Designing a nanobody against ribosomal protein eL30

The target was eL30, a protein of the large ribosomal subunit, from an unclassified member of Candidatus Bathyarchaeota. The site combined a helical stretch, bearing S67, V68, A71 and A72, with the loop residues N40, P42, G75, K76, P77, F78 and L79. It was largely hydrophobic, with polar groups offered by a few side chains and by the backbone. All the structures and binding effects described here were predicted by computation, and none was measured.

Target sequence: MDVDKAIATAVRTGKVMFGSNSALQSARTGRAKMIIVASNCPERIRKDIEYYCKLSKVPLLVYKGSSVDLAAVCGKPFLVAALTIRDPGDSDILKLAENNAEEIQGGAS

Starting nanobody: QVQLQESGGGLVQPGGSLRLSCAASGSISGILLMGWYRQPPGKQREWVATITNGGTLLYADSVKGRFAISRDNAKNTVYLQMNDLKPEDTAVYYCNAQQEYSKSWGQGTQVTVSS

Predicted structure:
Amino acid sequence: MDVDKAIATAVRTGKVMFGSNSALQSARTGRAKMIIVASNCPERIRKDIEYYCKLSKVPLLVYKGSSVDLAAVCGKPFLVAALTIRDPGDSDILKLAENNAEEIQGGAS
Amino acid sequence: QVQLQESGGGLVQPGGSLRLSCAASGSISGILLMGWYRQPPGKQREWVATITNGGTLLYADSVKGRFAISRDNAKNTVYLQMNDLKPEDTAVYYCNAQQEYSKSWGQGTQVTVSS
């Protein structure tokens, strides 16, 4: 699976929110199908999101690229430290939750 | 800390071309993306084009095919080539640079497209 293409498709065809604040709120409420954080997301923010994702059983993916790489994939002119997938649209992105369950359990980086 | 100096604005007829330049200086290490925004008369500022440090080019739909963003890393300068200019492209054009925790803006350069 091409992760970058899957994210881009979700942004284009689904319902995606951007930002660490919205990601944190979505993790707290469980109103997300998946949350994705950039590799350089500040550790404090990532740990908070990770904690609530575990409690709310929301899949969390740590994207291998930085916030600027994620911005480029999303086609956005601003840095993306985190994003929330509410609806994947035509994207296969949720299949990554199956492949990344160990990362969610392992947590820290 | 990052200073941005725009140049290249001016008055041009419809169908004409202009090339904007934005030179970055100061604490420029850590700039992750640079781009152009514009503010048409009486309207909110809107995004135009962005280039990332990895070389990805992004454009607003209204300028795709007419504008081209590019960068000269040796000069820390970003360019906006504007072709087939239309009256609706009239605006103050602002250069923007974004680092991990901050954004920097230039003072703007006026582009006027009028017959």
């Amino acid at each position: 699976m091409d992760v970058d293409k899957a994210i881009a498709t979700a942004v284009r065809t689904g319902k995606v929110m951007f930002g660490s604040n919205s990601a944190l709120q979505s993790a707290r409420t469980g109103r997300a199908k998946m949350i994705i954080v950039a590799s350089n997301c500040p550790e404090r923010i990532r740990k908070d999101i990770e904690y609530y994702c575990k409690l709310s059983k929301v899949p969390l993916l740590v994207y291998k690229g930085s916030s600027v790489d994620l911005a480029a994939v999303c086609g956005k002119p601003f840095l993306v430290a985190a994003l929330t997938i509410r609806d994947p649209g035509d994207s296969d992105i949720l299949k990554l939750a199956e492949n990344n369950a160990e990362e969610i359990q392992g947590g820290a980086s | 800390q990052v200073q941005l100096q725009e140049s290249g604005g001016g008055l041009v007829q419809p169908g004409g071309s202009l090339r904007l330049s934005c030179a970055a200086s100061g604490s420029i290490s850590g700039i992750l993306l640079m781009g152009w925004y514009r503010q048409p008369p009486g309207k909110q500022r809107e995004w135009v084009a962005t280039i990332t440090n990895g070389g990805t080019l992004l454009y607003a739909d209204s300028v795709k095919g007419r504008f081209a963003i590019s960068r000269d890393n040796a000069k820390n300068t970003v360019y906006l080539q504007m072709n087939d200019l239309k009256p609706e492209d009239t605006a103050v054009y602002y250069c923007n640079a974004q680092q991990e925790y901050s954004k920097s803006w230039g003072q703007g350069t006026q582009v006027t497209v009028s017959s």

Residues are numbered sequentially along each chain, not by an antibody scheme. In the starting model, the nanobody's CDR1 placed L32 against target V68 and L79, and L33 against target F78 and L79. Framework W47 and CDR2's T50 both rested on target P77. Also in CDR2, T52, T56 and L58 met target V68, A72 and G75, respectively. From CDR3, Q98 hydrogen-bonded to the backbone of target P77, and E100 to target N40.

Every change was made in the nanobody. Each variant was built on and compared with the parent sequence, meaning the best design up to that point.

1. Combining L33F in CDR1 with Q98L and Y101F in CDR3 was predicted to weaken binding greatly. In the parent, L33 lay against target F78 and L79, Q98 bonded to the backbone of target P77, and Y101 grazed target P42. The variant could not be placed reliably on the target. A leucine side chain cannot form glutamine's hydrogen bond, and a rigid ring at 33 may have fitted poorly, but neither explanation was tested alone.

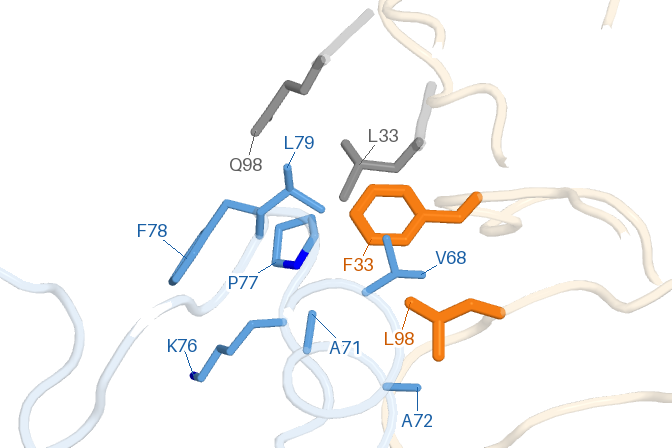
L33F and Q98L near target P77, F78 and L79, with old side chains in gray, new ones in orange and target residues in blue. These views use one predicted model apiece and draw its polar contacts as dashes; the description keeps to bonds found in a majority of the models.

2. Y101I, on its own in CDR3, came out far behind in the prediction. Isoleucine brushed target P42 as lightly as tyrosine had, and nanobody Q98 even gained packing and a backbone hydrogen bond with target L79. These contacts did not explain the loss. One possibility is that the tyrosine supported the shape of its own loop.

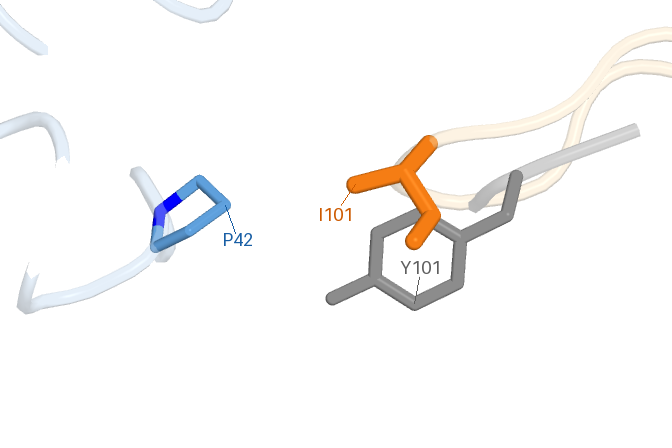
Y101I beside target P42.

3. The variant carrying L32Y, L58H and Q99M, one change in each CDR, was far inferior by the score. L32 had sat against target V68 and L79, L58 had covered target G75, and Q99 had only skimmed target L79. No dependable binding arrangement emerged. Replacing both leucines with more polar rings may have spoiled their fit, although the individual effects could not be separated.

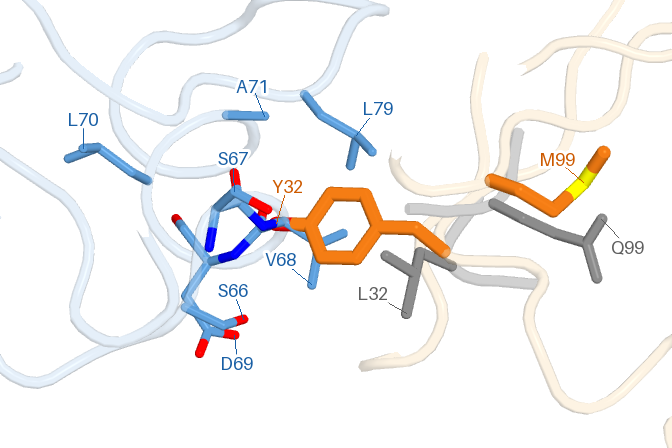
L32Y and Q99M near target S67, V68 and L79, with the variant laid onto the earlier design's pose.

4. L33M in CDR1 was predicted to strengthen binding. Leucine had contacted target F78 and L79, whereas methionine lay against P77 and F78, and nanobody T50 drew back from target P77. Methionine is also hydrophobic, but it is longer, unbranched and more flexible, which probably let it follow this loop more closely. The variant became the parent sequence.

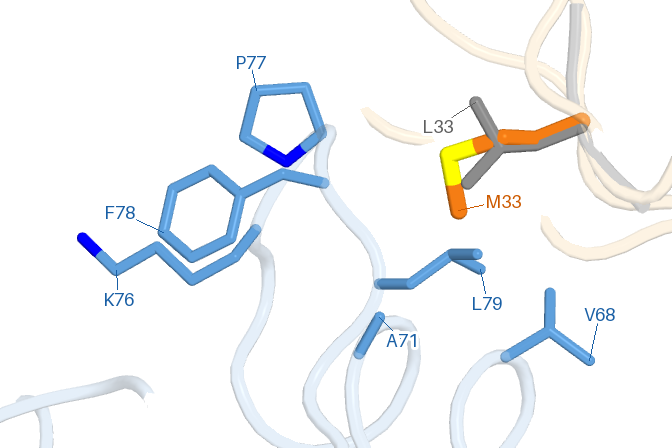
L33M beside target P77, F78 and L79.

5. With L58Y in CDR2, the design fell far behind the new parent in the prediction. The leucine had rested on target G75, and with tyrosine there was no trustworthy model of the complex. Glycine has no side chain, so its neighbour across the interface lies close to the backbone, where a large, flat ring may have been hard to accommodate.

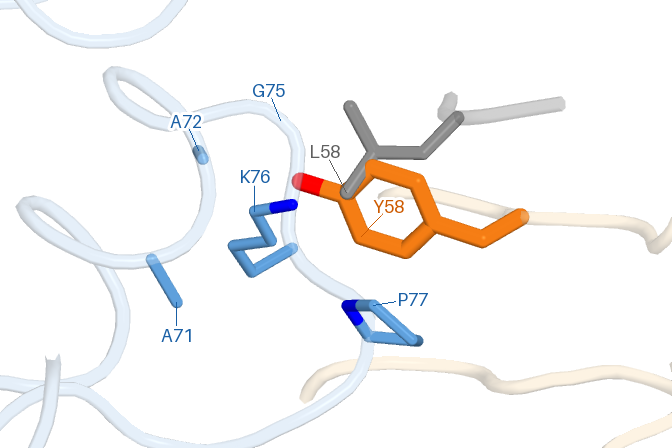
L58Y near target A72, G75 and K76.

6. T50V and T52S in CDR2, together with E100R in CDR3, were predicted to be strongly deleterious. V50 settled onto target P77, which T50 had only grazed, while the smaller S52 lost most of threonine's contact with target V68. E100 had been just brushing target N40 and L79 in this parent, and R100 bonded to the N40 backbone and lay against P42. Elsewhere, nanobody L58, Q98 and Y101 gained packing on target K76, F78 and P42, respectively, but L32 left target V68 and T56 left target A72. The gains on the loops apparently did not make up for a looser hold on the helix.

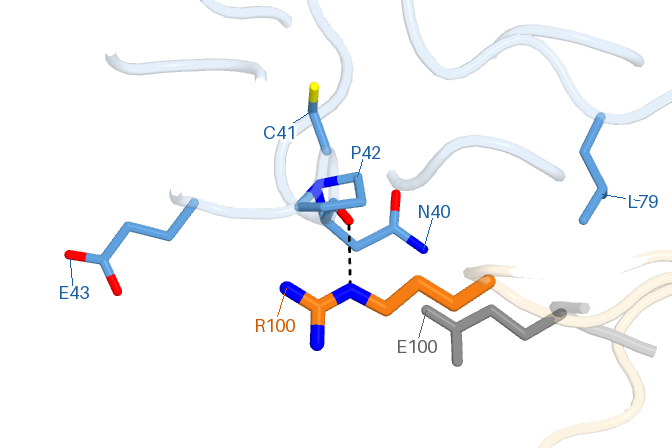
E100R near target N40, P42 and L79.

7. N53F in CDR2 was inferior by the score. The asparagine had made only a glancing contact with target V68, and phenylalanine found no lasting partner on the target. A large hydrophobic group at the rim of an interface probably offers little unless it has a surface to cover.

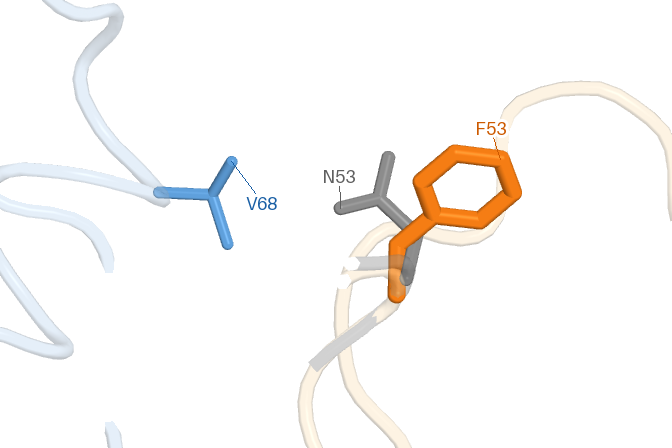
N53F near target V68.

8. Making L32R in CDR1 along with N53K and L58I in CDR2 was predicted to weaken binding sharply. R32 still lay against target V68 and L79, and I58 still covered target G75, while K53 lost asparagine's faint contact with V68. With the contacts so similar, the cause was unclear. A charge beside two hydrophobic target residues may have been costly, as may isoleucine's different branching.

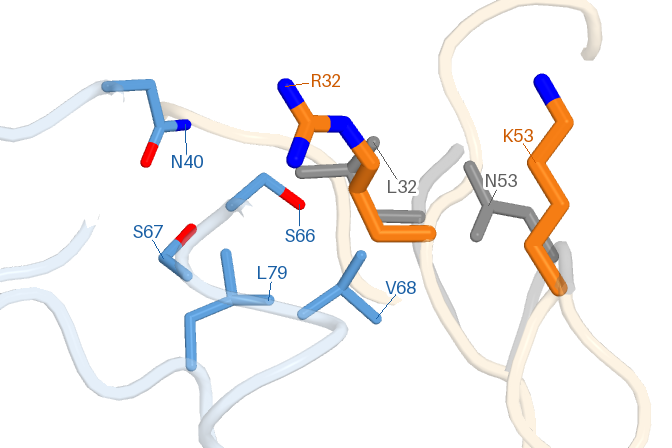
L32R and N53K near target S67, V68 and L79.

9. L58N in CDR2 came out far behind in the prediction. Leucine's contact with target G75 gave way to a complex that could not be modelled with confidence. Asparagine resembles leucine in outline but is polar, which suggested that this position needed hydrophobic character as well as a suitable shape.

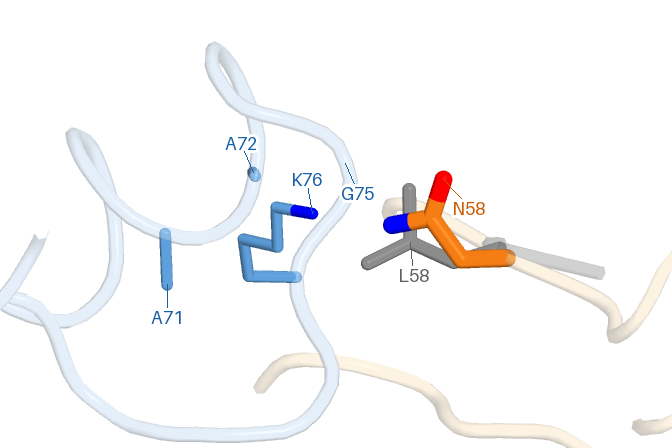
L58N near target A72, G75 and K76.

10. N53S in CDR2, with Q98K and Q99E in CDR3, was predicted to be beneficial. S53 and E99 stayed at the margin, grazing target V68 and L79 as their predecessors had. K98 kept the hydrogen bond to the backbone of target P77 and added packing against F78, which suits a side chain with a hydrocarbon stem and a hydrogen-bond donor at its tip. Nanobody E100, though unchanged, now bonded to target N40 and S67. No single change could be given the credit, and all three were carried forward with M33 as the new parent sequence.

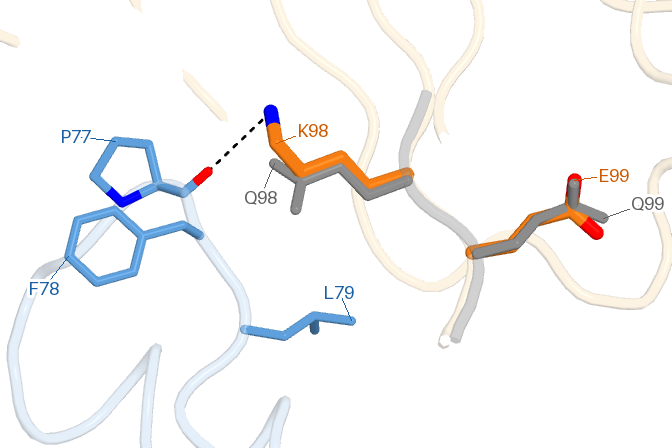
Q98K and Q99E beside target P77, F78 and L79.

11. M33I in CDR1 was far inferior by the score. In this parent, methionine reached across target V68, P77, F78 and L79, whereas the isoleucine variant had no reliable placement. Since methionine had also outperformed leucine, its length and lack of branching seemed to matter beyond simple hydrophobicity.

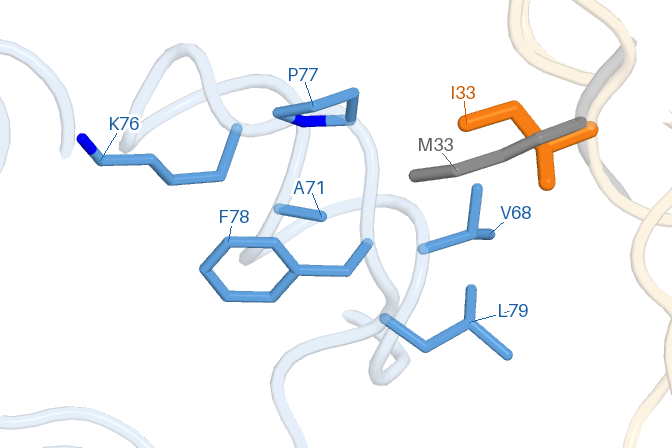
M33I near target V68, P77, F78 and L79, with the variant laid onto the earlier design's pose.

12. The prediction put L58V, in CDR2, far behind the parent. L58 by now contacted both G75 and K76 of the target, and valine yielded no convincing complex. Valine is hydrophobic but shorter, and it branches next to the backbone, so it probably could not cover the same surface.

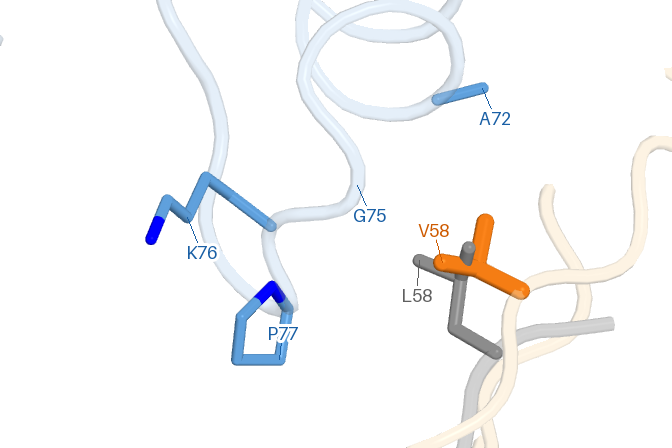
L58V near target G75, K76 and P77.

13. L58H, this time alone, was predicted to be severely deleterious. The leucine had lain over target G75 and K76, and with histidine the nanobody's position became uncertain. A polar ring presumably matched neither the shape nor the chemistry required. This change might therefore have been enough to account for the result of variant 3.

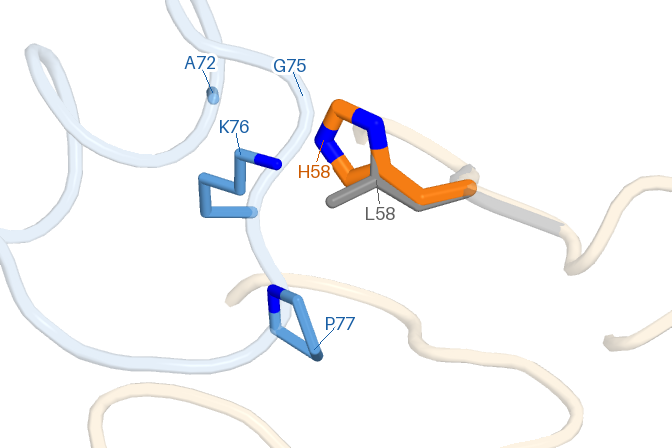
L58H near target G75, K76 and P77, with the variant laid onto the earlier design's pose.

14. E100F in CDR3 was predicted to weaken binding by a wide margin. Glutamate's hydrogen bonds to target N40 and S67 disappeared, and the nanobody adopted a different pose, with F100 against target E50, C53, K54 and L60. The polar bonds may have helped to locate the nanobody at its site, whereas an exposed aromatic ring could settle on another patch.

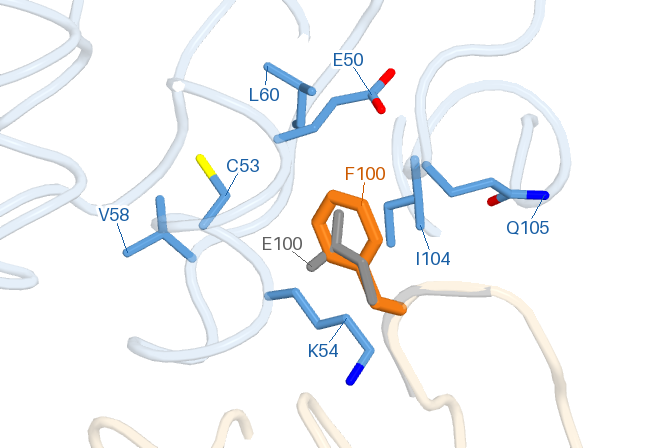
E100F near target E50, C53, K54 and L60, with the old binder laid onto the new pose.

15. S53E and L58F in CDR2, plus the reversion E99Q in CDR3, came out far behind in the prediction. S53 and E99 had made only light contact with target V68 and L79, while L58 had rested on target G75 and K76. The variant gave no credible pose. Earlier results made position 58 the likeliest cause, though phenylalanine was never tested there alone.

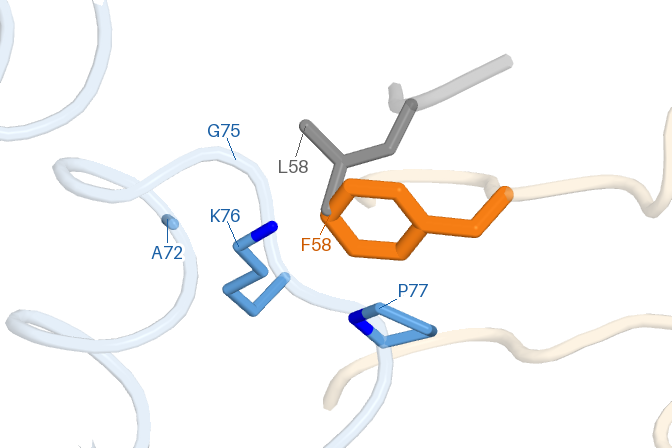
L58F near target G75, K76 and P77.

16. A variant with L32N in CDR1, L58Y in CDR2 and E99N in CDR3 was far inferior by the score. It gave up the leucines that met target V68 and L79 and target G75 and K76, as well as the glutamate that skimmed L79. Again the complex could not be modelled reliably. L58Y had already been deleterious alone in an earlier parent, so little could be inferred about the two asparagines.

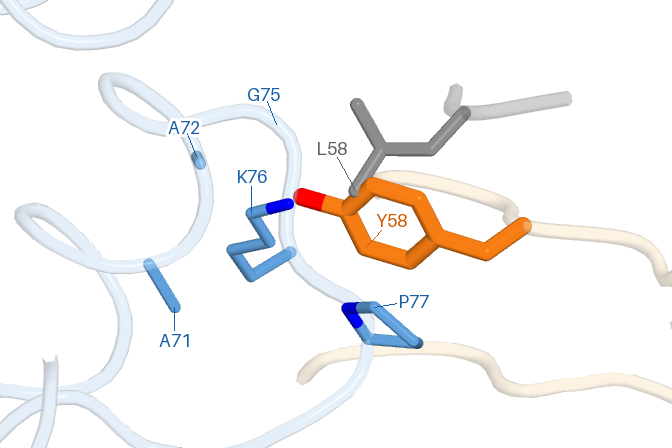
L58Y near target A71, A72, G75 and K76.

The best design overall was variant 10, which differed from the start by L33M, N53S, Q98K and Q99E. It came out far ahead of the starting nanobody in the prediction, and its interface was modelled with confidence.

Final nanobody: QVQLQESGGGLVQPGGSLRLSCAASGSISGILMMGWYRQPPGKQREWVATITSGGTLLYADSVKGRFAISRDNAKNTVYLQMNDLKPEDTAVYYCNAKEEYSKSWGQGTQVTVSS

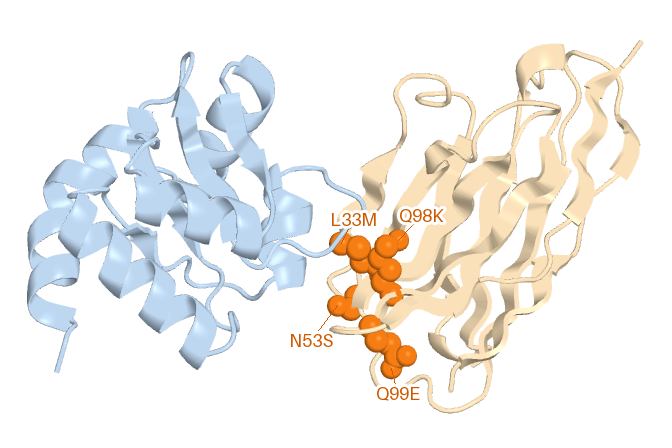
The whole final complex, with the target in pale blue, the nanobody in pale orange and side chains that differ from the start as orange spheres.

For this target, the predictions favored close hydrophobic packing over the helix and the G75 to L79 loop. Nanobody position 33 did best with flexible methionine, spanning target V68, P77, F78 and L79. Position 58 favored leucine over target G75 and K76, and every variant that replaced it fell far behind. L32, T52 and T56 covered target V68, L79 and A72, and W47 covered P77, although these residues were never changed in isolation.

Around that core, the predictions favored a long hydrogen-bond donor at 98, such as lysine, reaching the backbone of target P77, and glutamate at 100 for target N40 and S67. They also favored keeping Y101 despite its faint contact, and a small polar residue at 53. The choices they argued against were branched side chains at 33; aromatic, polar or shorter ones at 58; phenylalanine at 53 or 100; and extra loop contacts gained at the expense of the helix.